An antibody Fv against penton protein P31

The starting design is an antibody Fv that sits across several strands and adjoining loops of penton protein P31. The structures and binding effects described here all come from computation, not measurement.

Target sequence: MNVNNPNQMTVTPVYNGCDSGEGPQSVRGYFDAVAGENVKYDLTYLADTQGFTGVQCIYIDNAENDGAFEIDVEETGQRIKCPAGKQGYFPLLVPGRAKFVARHLGSGKKSVPLFFLNFTIAQGVW

Starting design: VH: QVQLVQSGAEVKKPGASVKVSCKASGYTFTGYSMHWVRQAPGQGLEWMGYISAKFGFTKYNEKFKGKATMTSDTSASTAYMELSSLRSDDTAVYYCARKGGSDDFAFAYWGQGTTVTVSS VL: DIVMTQSPSTLSASVGDRVTITCKASQSIKNKLAWYQQKPGKAPKLLISDATKLQSGVPSRFSGSGSGTEFTLTISSLQPDDFATYFCQQYYYDPRTFGQGTKLEIK

The two are predicted to dock like this:
């Protein structure tokens, strides 16, 4: 699989570490927009005030959405795709990024919980 | 075989609160949201909102914000809905419901319902 | 909010009849419509999702059609077990909304 081709990415999260209660920093909230509308997330402001070292993985709760949820990592071109009705943890191919564009491909206006996590799921597993 | 088993009927006075439970089995509880649906006489079925079990994210129908509070206990595979400041027009049957598989968004699974009666 | 309007409110029919219940949405919901059957004292039972998709274990005499704003539920040959109240429901927009119900009675 070409990890630099966003159209070929299928991520099946097989890990527990992104949302550990042991203290990874997270930006928690939700995406809320109509189908196809792009929403930008720029988290670079957190580096100066919160000790934020960039995003390592993203938790996406797409369980109530009848279409895929997509996040483009602006700095690298990685496209993360969470299938309809699924939830999971999606690692960045290049950790430490902070700029994203998100959209959903389902019906109507959807709220999708998103957690931007500042630790990598690969730290203890290679 | 997915099962949703709800707590028993409740009789309450106006101003009280009630907490209805919905115990799930036969699937991974944190993989699906739990929805709540009210059925009052004369008004039919009303969607109240849902809770995502993994992190407790909730989305409420605006009509029920401030009235309903949804929570869950993942270790017990149980969802809860609390109704506060009960009035006589809160008398209804309350159902928990879950969507079908990953590509089915209609409510394929329902609890048996919990009757809440609010009377002076 | 999307208003779902069912007709008729009450339908009297005999065993063996073909019956049709309609559901109208106040704006397009594409195909995101479900049909439920409910008997007194019981939870609703999902019959059809996505306007036309028959659920597992539901008899083939039930069928759904329509898209956009107008939808129908058809029972091709009514059986005694089919006397119940039927609800449509849209799940294209939140809040998800139900029709007011159609009571199907023995003539």
């Amino acid at each position: 699989m070409n990890v630099n081709n966003p159209n070929q990415m299928t991520v099946t999260p097989v890990y527990n570490g992104c949302d550990s209660g042991e203290g990874p920093q997270s930006v928690r909230g939700y995406f809320d927009a109509v189908a196809g509308e792009n929403v930008k997330y720029d988290l670079t402001y957190l580096a100066d005030t919160q000790g934020f070292t960039g995003v390592q993985c993203i938790y996406i709760d797409n369980a109530e959405n009848d279409g895929a949820f997509e996040i483009d990592v602006e700095e690298t071109g990685q496209r993360i795709k969470c299938p309809a009705g699924k939830q999971g943890y999606f690692p960045l191919l290049v950790p430490g990024r902070a700029k994203f564009v998100a959209r959903h491909l389902g019906s109507g206006k959807k709220s999708v919980p998103l957690f931007f996590l500042n630790f990598t799921i690969a730290q203890g597993v290679w | 075989q997915v099962q949703l088993v709800q707590s028993g009927a409740e009789v309450k006075k106006p101003g009280a609160s009630v907490k209805v439970s919905c115990k799930a089995s036969g699937y991974t509880f944190t993989g699906y949201s739990m929805h709540w649906v009210r059925q009052a006489p004369g008004q039919g079925l009303e969607w109240m909102g849902y809770i995502s079990a993994k992190f407790g994210f909730t989305k409420y129908n605006e009509k029920f914000k401030g009235k309903a509070t949804m929570t869950s206990d993942t270790s017990a595979s149980t969802a809860y809905m609390e109704l506060s400041s009960l009035r006589s027009d809160d008398t209804a049957v309350y159902y928990c419901a879950r969507k079908g598989g990953s590509d089915d968004f209609a409510f394929a699974y329902w609890g048996q319902g919990t009757t809440v009666t609010v009377s002076s | 909010d999307i208003v779902m309007t069912q007709s008729p409110s009450t339908l009297s029919a005999s065993v063996g009849d073909r019956v049709t219940i309609t559901c109208k949405a106040s704006q397009s919901i594409k195909n995101k419509l479900a049909w439920y059957q409910q008997k007194p004292g019981k939870a609703p039972k999902l019959l059809i999702s996505d306007a036309t998709k028959l659920q597992s274990g539901v008899p083939s005499r039930f069928s759904g059609s329509g898209s956009g704003t107008e939808f129908t539920l058809t029972i091709s040959s009514l059986q005694p077990d089919d006397f119940a109240t039927y609800f449509c429901q849209q799940y294209y927009y939140d809040p998800r909304t139900f029709g007011q119900g159609t009571k199907l009675e023995i003539k």

Binder residues carry H: for the heavy chain or L: for the light, and unprefixed residues belong to the target. Numbering is sequential along each chain.

The target's loop residue Glu64 is held by hydrogen bonds from H:Ser33 and H:His35, the ring of H:Tyr50 and a salt bridge with L:Arg96. In CDR-H3, H:Phe105 lies against Glu64, Asn65, Asp66 and Gly85, and H:Ser102 meets Lys86. CDR-H2 covers the strands, L:Lys32 pairs with Asp66, and CDR-L3 rests on Ser107 and Gly108. Each design is built on, and compared with, the best so far, the incumbent.

The predicted binding verdict on H:F105S is much worsened. The phenylalanine covers the Glu64 loop and Gly85, whereas with serine the Fv cannot be placed reliably. There are no new contacts to read, but a small hydroxyl side chain presumably cannot replace that broad surface.

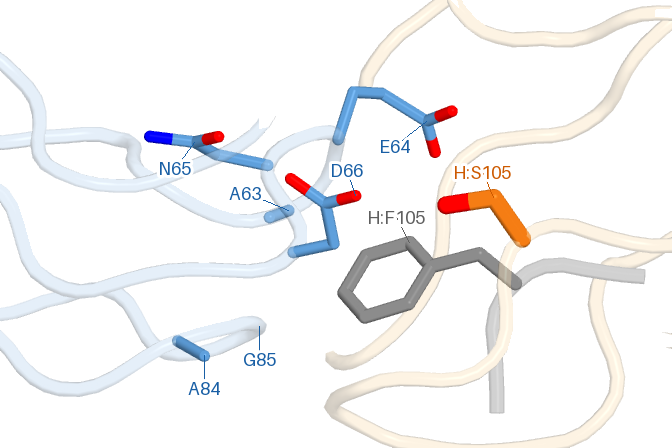
H:F105S, with the old side chain gray, the new one orange and target residues blue, including Glu64, Asn65, Asp66 and Gly85. Dashes in these pictures mark polar contacts in a single prediction; only those that persist from model to model count as bonds in the text.

Looking at H:S33A with L:Y91F, the computed verdict is neutral, and the incumbent stays. H:Ala33 still lies against Glu64 but cannot hydrogen-bond to it, either ring at L:91 only grazes Lys110, and H:Ser102 loses its contact with Lys86. The serine's hydrogen bond seems dispensable, perhaps because Glu64 has other partners.

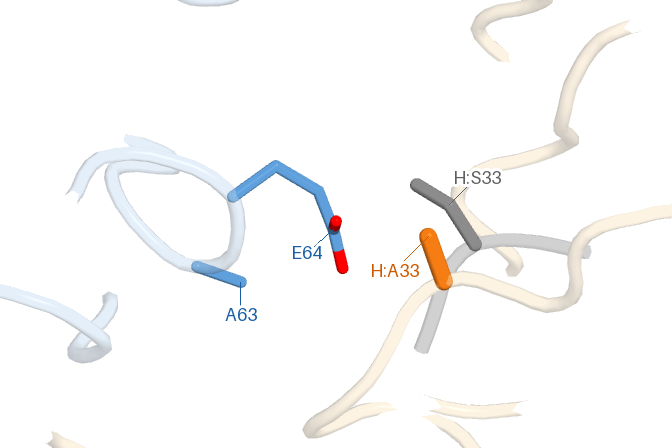
H:S33A beside target Ala63 and Glu64.

H:G31F is predicted to be about as tight as the incumbent and is not kept. Like the glycine, the phenylalanine in CDR-H1 merely brushes Ala63 and Gln87, so the added ring apparently finds little to bury. The contact between H:Ser102 and Lys86 again drops out.

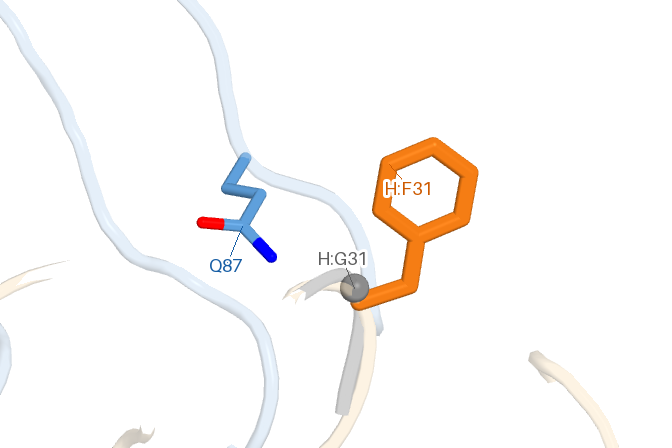
H:G31F near target Gln87.

After H:T30Y with L:R96L, modelled binding moves downward. H:30 goes from a glancing contact with Gln87 to a hydrogen bond through its own backbone. Leucine at L:96 gives up the salt bridge to Glu64 and finds no lasting partner. H:Lys99 pairs with Glu64 instead, and I suspect it is an inadequate substitute, although neither replacement is tested alone.

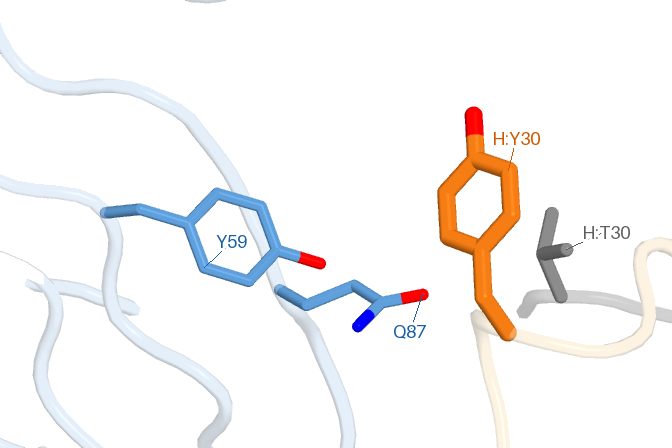
H:T30Y with target Tyr59 and Gln87.

For H:Y32I, the expected binding verdict is worsened. The tyrosine has no persistent target contact, and the isoleucine only skims Gln87. The contacts do not explain the loss, though the ring might help support CDR-H1.

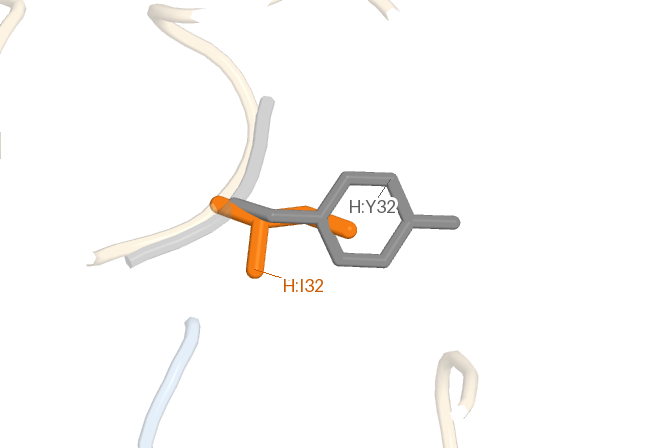
H:Y32I, with no target residue close enough to be drawn.

Taking H:K54T and H:F105K together, the predicted verdict is strongly unfavorable. In the incumbent, H:Lys54 leans on Tyr59 and Tyr89 while H:Phe105 covers the Glu64 loop; the new design has no dependable binding arrangement. Either replacement could contribute, but a positive charge near Glu64 and Asp66 does not rescue this design from the loss of the ring.

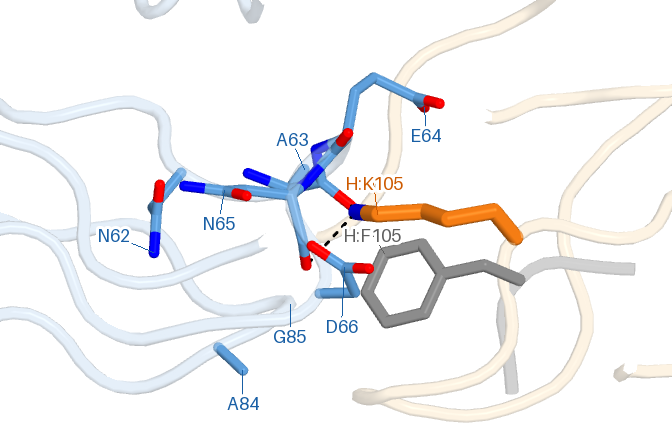
H:F105K among target residues including Glu64, Asn65, Asp66 and Gly85.

H:F55I with L:Y93D is predicted to be far tighter than the incumbent. Where the phenylalanine meets Tyr59 and Phe115, H:Ile55 reaches Pro113 too, suggesting that a branched aliphatic chain fits this hydrophobic patch well. L:Asp93 retains the tyrosine's contact with Gly108 and adds a hydrogen bond to the Lys109 backbone, in a stretch whose lysines may welcome an acid. Next door, the backbone of L:Tyr92 gains hydrogen bonds to Ser107 and Lys110. The credit cannot be divided, and both replacements go forward in the new incumbent.

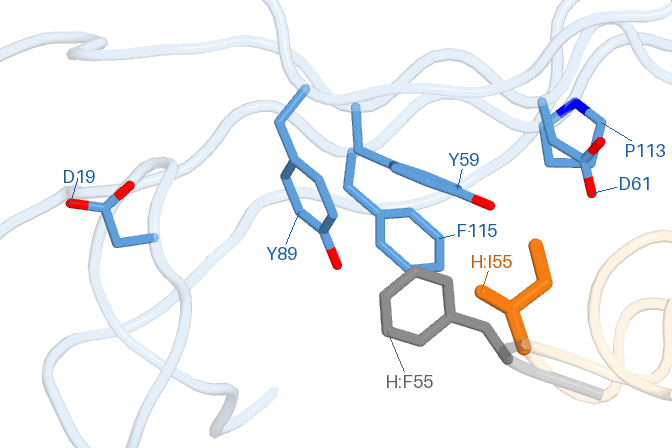
H:F55I with target residues including Tyr59, Pro113 and Phe115.

With L:Y92N and L:D94P, computed binding falls below this new incumbent. L:Asn92 keeps the backbone hydrogen bond to Lys110 but loses the one to Ser107, along with the tyrosine's packing against Ser107 and Gly108. L:Pro94 settles against Lys109, which the aspartate hardly reaches. Lost ring contacts may outweigh that gain, or proline may constrain the loop unhelpfully.

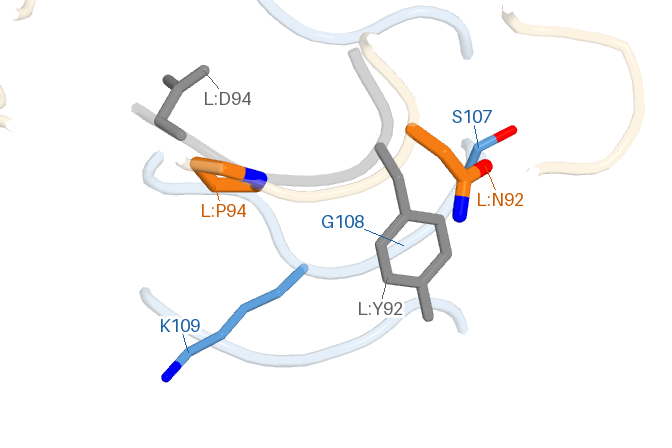
L:Y92N and L:D94P beside target Ser107, Gly108 and Lys109.

The modelled verdict on H:K54F is weaker binding. In the current incumbent the lysine makes only light contact with Tyr59, Gln87 and Tyr89, while phenylalanine presses against Tyr59. That closer contact does not account for the decline; possibly a flexible, charged side chain better suits this partly polar spot.

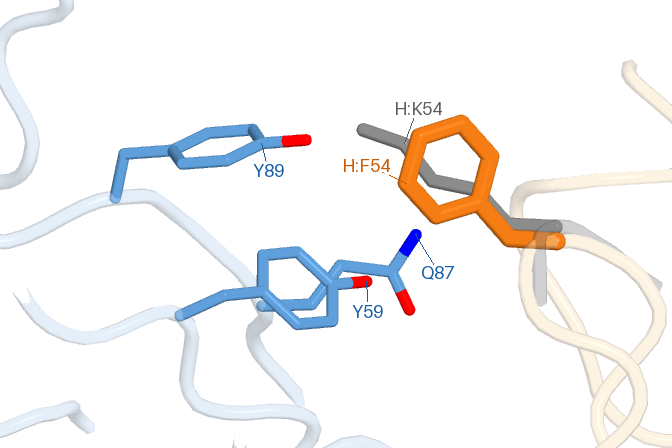
H:K54F with target Tyr59, Gln87 and Tyr89.

Looking at H:F57Y with H:F105R, the prediction is strongly unfavorable. The incumbent sets H:Phe57 against Tyr30, Ser111 and Pro113, and H:Phe105 against the Glu64 loop, but the altered Fv finds no convincing position. The tyrosine's effect cannot be separated out. Still, serine, lysine and now arginine at H:105 all accompany the same failure, which points to the missing phenylalanine.

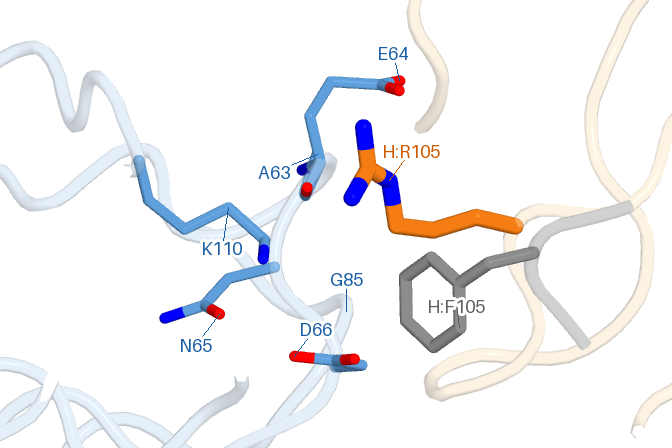
H:F105R near target residues including Glu64, Asp66 and Lys110.

H:F57Q is expected to bind more loosely than the incumbent. Glutamine stays against Tyr30, hydrogen-bonds to it through the binder backbone and reaches Arg28, but lets go of Ser111 and Pro113. Elsewhere, backbone hydrogen bonds form from H:Thr58 to Tyr30 and from L:Asp94 to Lys109, and L:Lys32 meets Ser107. Meanwhile H:Ser33 loses its hydrogen bond to Glu64, and H:Ile55 leaves Pro113. My reading is that scattered polar gains do not repay the hydrophobic packing lost around that proline.

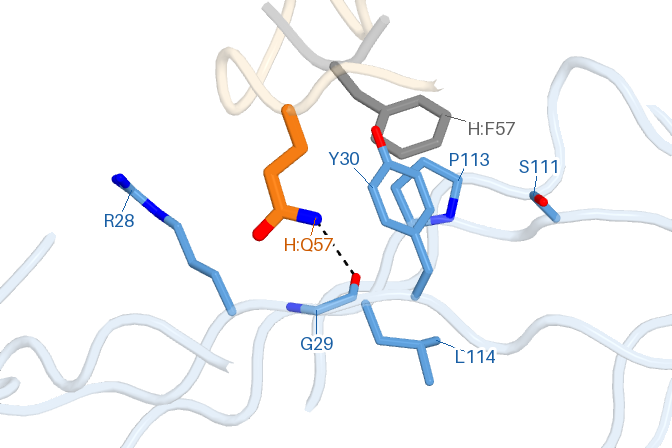
H:F57Q with target residues including Arg28, Tyr30, Ser111 and Pro113.

After L:Y92R with L:D93I, predicted binding moves sharply downward. L:Arg92 still touches Ser107 and keeps its backbone bond to Lys110, but loses the Ser107 hydrogen bond and the Gly108 contact. L:Ile93 remains against Gly108, yet its side chain cannot hydrogen-bond to the Lys109 backbone. H:Phe105 also slips off Gly85. Together the replacements appear to undo much of the light chain's hold here.

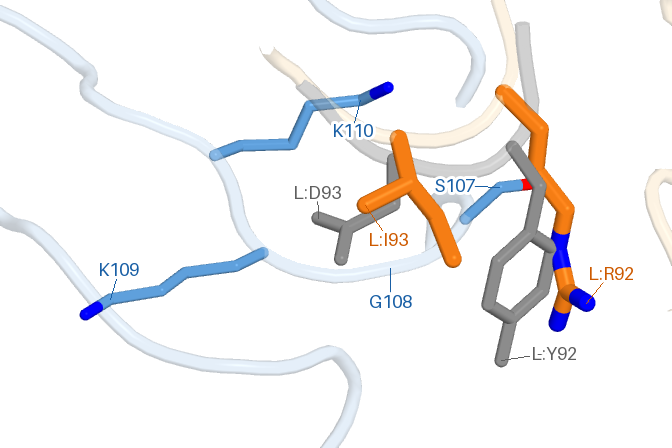
L:Y92R and L:D93I along target Ser107, Gly108, Lys109 and Lys110.

For H:K99W, the computed binding verdict is greatly worsened. The lysine only brushes Ala63 and Glu64, whereas tryptophan lies against Glu64 and hydrogen-bonds to it. However, H:His35 no longer packs against Glu64, nor H:Ser102 against Lys86. Those losses hardly explain so large a drop. The indole may crowd the pocket, and removing a positive charge near the glutamate may also cost something.

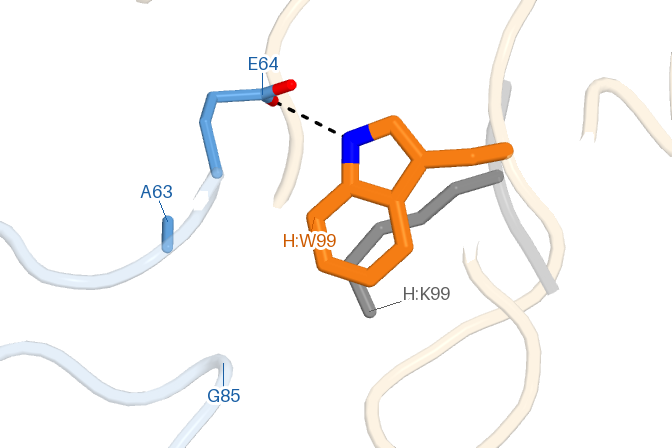
H:K99W beside target Ala63, Glu64 and Gly85.

Considering H:I55V with L:D94W, the modelled verdict is unfavorable. Valine retains the isoleucine's contacts with Tyr59, Pro113 and Phe115, and L:94 exchanges a faint contact with Lys109 for packing against Lys110. No clear cause emerges from the contacts. Valine may fill the patch less fully, or the aspartate's charge may be useful near the target's lysines.

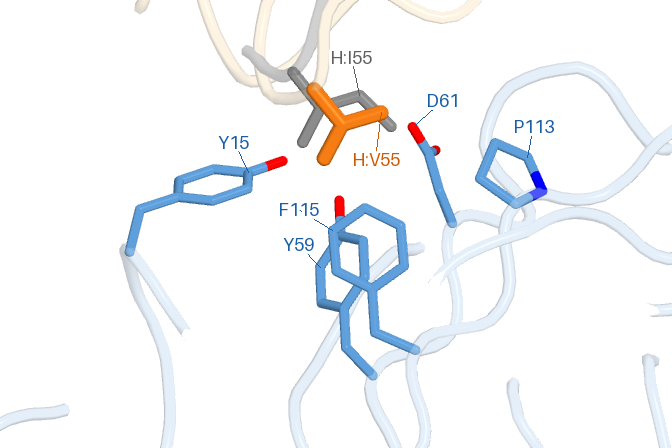
H:I55V with target residues including Tyr59, Pro113 and Phe115.

H:S52R is predicted to be tighter than the incumbent and is kept. Serine hydrogen-bonds to Asp61, while arginine forms a salt bridge with it, lies along Asp61 and Ala63, and hydrogen-bonds to Gln87. H:Lys54 also closes onto Gln87, and H:Ile55 onto Asp61. In exchange, the design loses a backbone hydrogen bond from H:Thr30 to Gln87 and the packing of H:His35 against Glu64 and H:Phe105 against Gly85. Arginine's reach and complementary charge plausibly more than cover those losses.

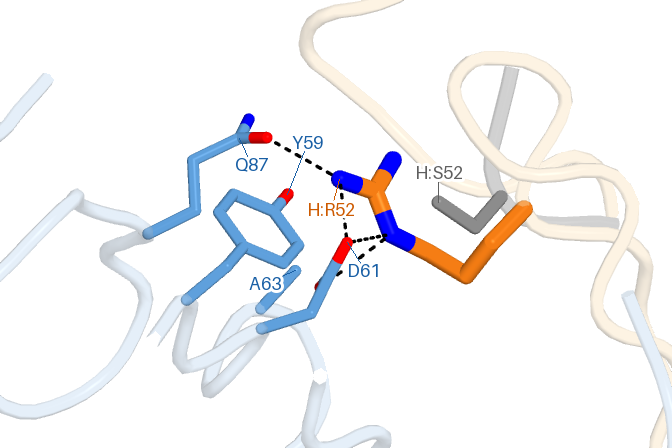
H:S52R with target Tyr59, Asp61, Ala63 and Gln87.

The best design overall carries H:S52R, H:F55I and L:Y93D. It is predicted to bind far better than the start, and its interface is modelled with confidence.

Final design: VH: QVQLVQSGAEVKKPGASVKVSCKASGYTFTGYSMHWVRQAPGQGLEWMGYIRAKIGFTKYNEKFKGKATMTSDTSASTAYMELSSLRSDDTAVYYCARKGGSDDFAFAYWGQGTTVTVSS VL: DIVMTQSPSTLSASVGDRVTITCKASQSIKNKLAWYQQKPGKAPKLLISDATKLQSGVPSRFSGSGSGTEFTLTISSLQPDDFATYFCQQYYDDPRTFGQGTKLEIK

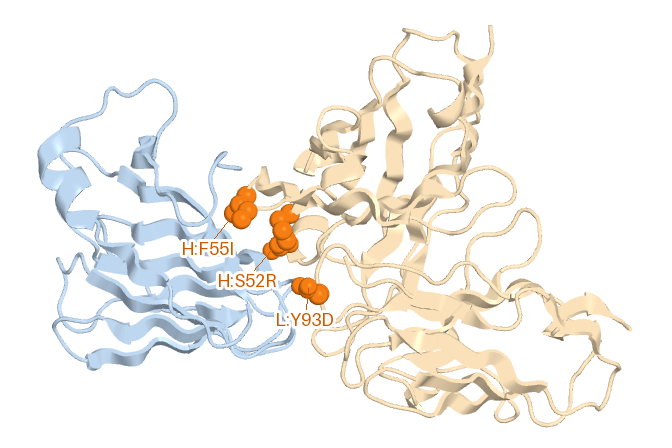
The whole final complex, with the target pale blue, the binder pale orange and the side chains that differ from the start as orange spheres.

Around this target's acidic Glu64 loop, the predictions favor keeping the aromatic H:Phe105, with L:Arg96 paired to Glu64 and L:Lys32 to Asp66. H:His35 and H:Tyr50 also hold Glu64, though they, like L:Lys32, are never varied. On the strands, the predictions favor a long, positive side chain at H:52 for Asp61, and hydrophobic cover from H:Ile55 and H:Phe57 over Tyr30, Tyr59, Pro113 and Phe115. Along Ser107 to Lys110, they favor tyrosine at L:92 and a hydrogen-bond acceptor such as aspartate at L:93, although the evidence there and at H:55 comes from paired replacements.

The predictions argue against small polar or positively charged residues at H:105, glutamine at H:57, bulky aromatics in place of H:Lys54 or H:Lys99, and isoleucine at H:32. Phenylalanine at H:31 and alanine at H:33 appear tolerated without evident benefit. An extra contact alone is a poor guide: the designs with better predicted binding add well-matched polar partners while keeping the hydrophobic patches covered.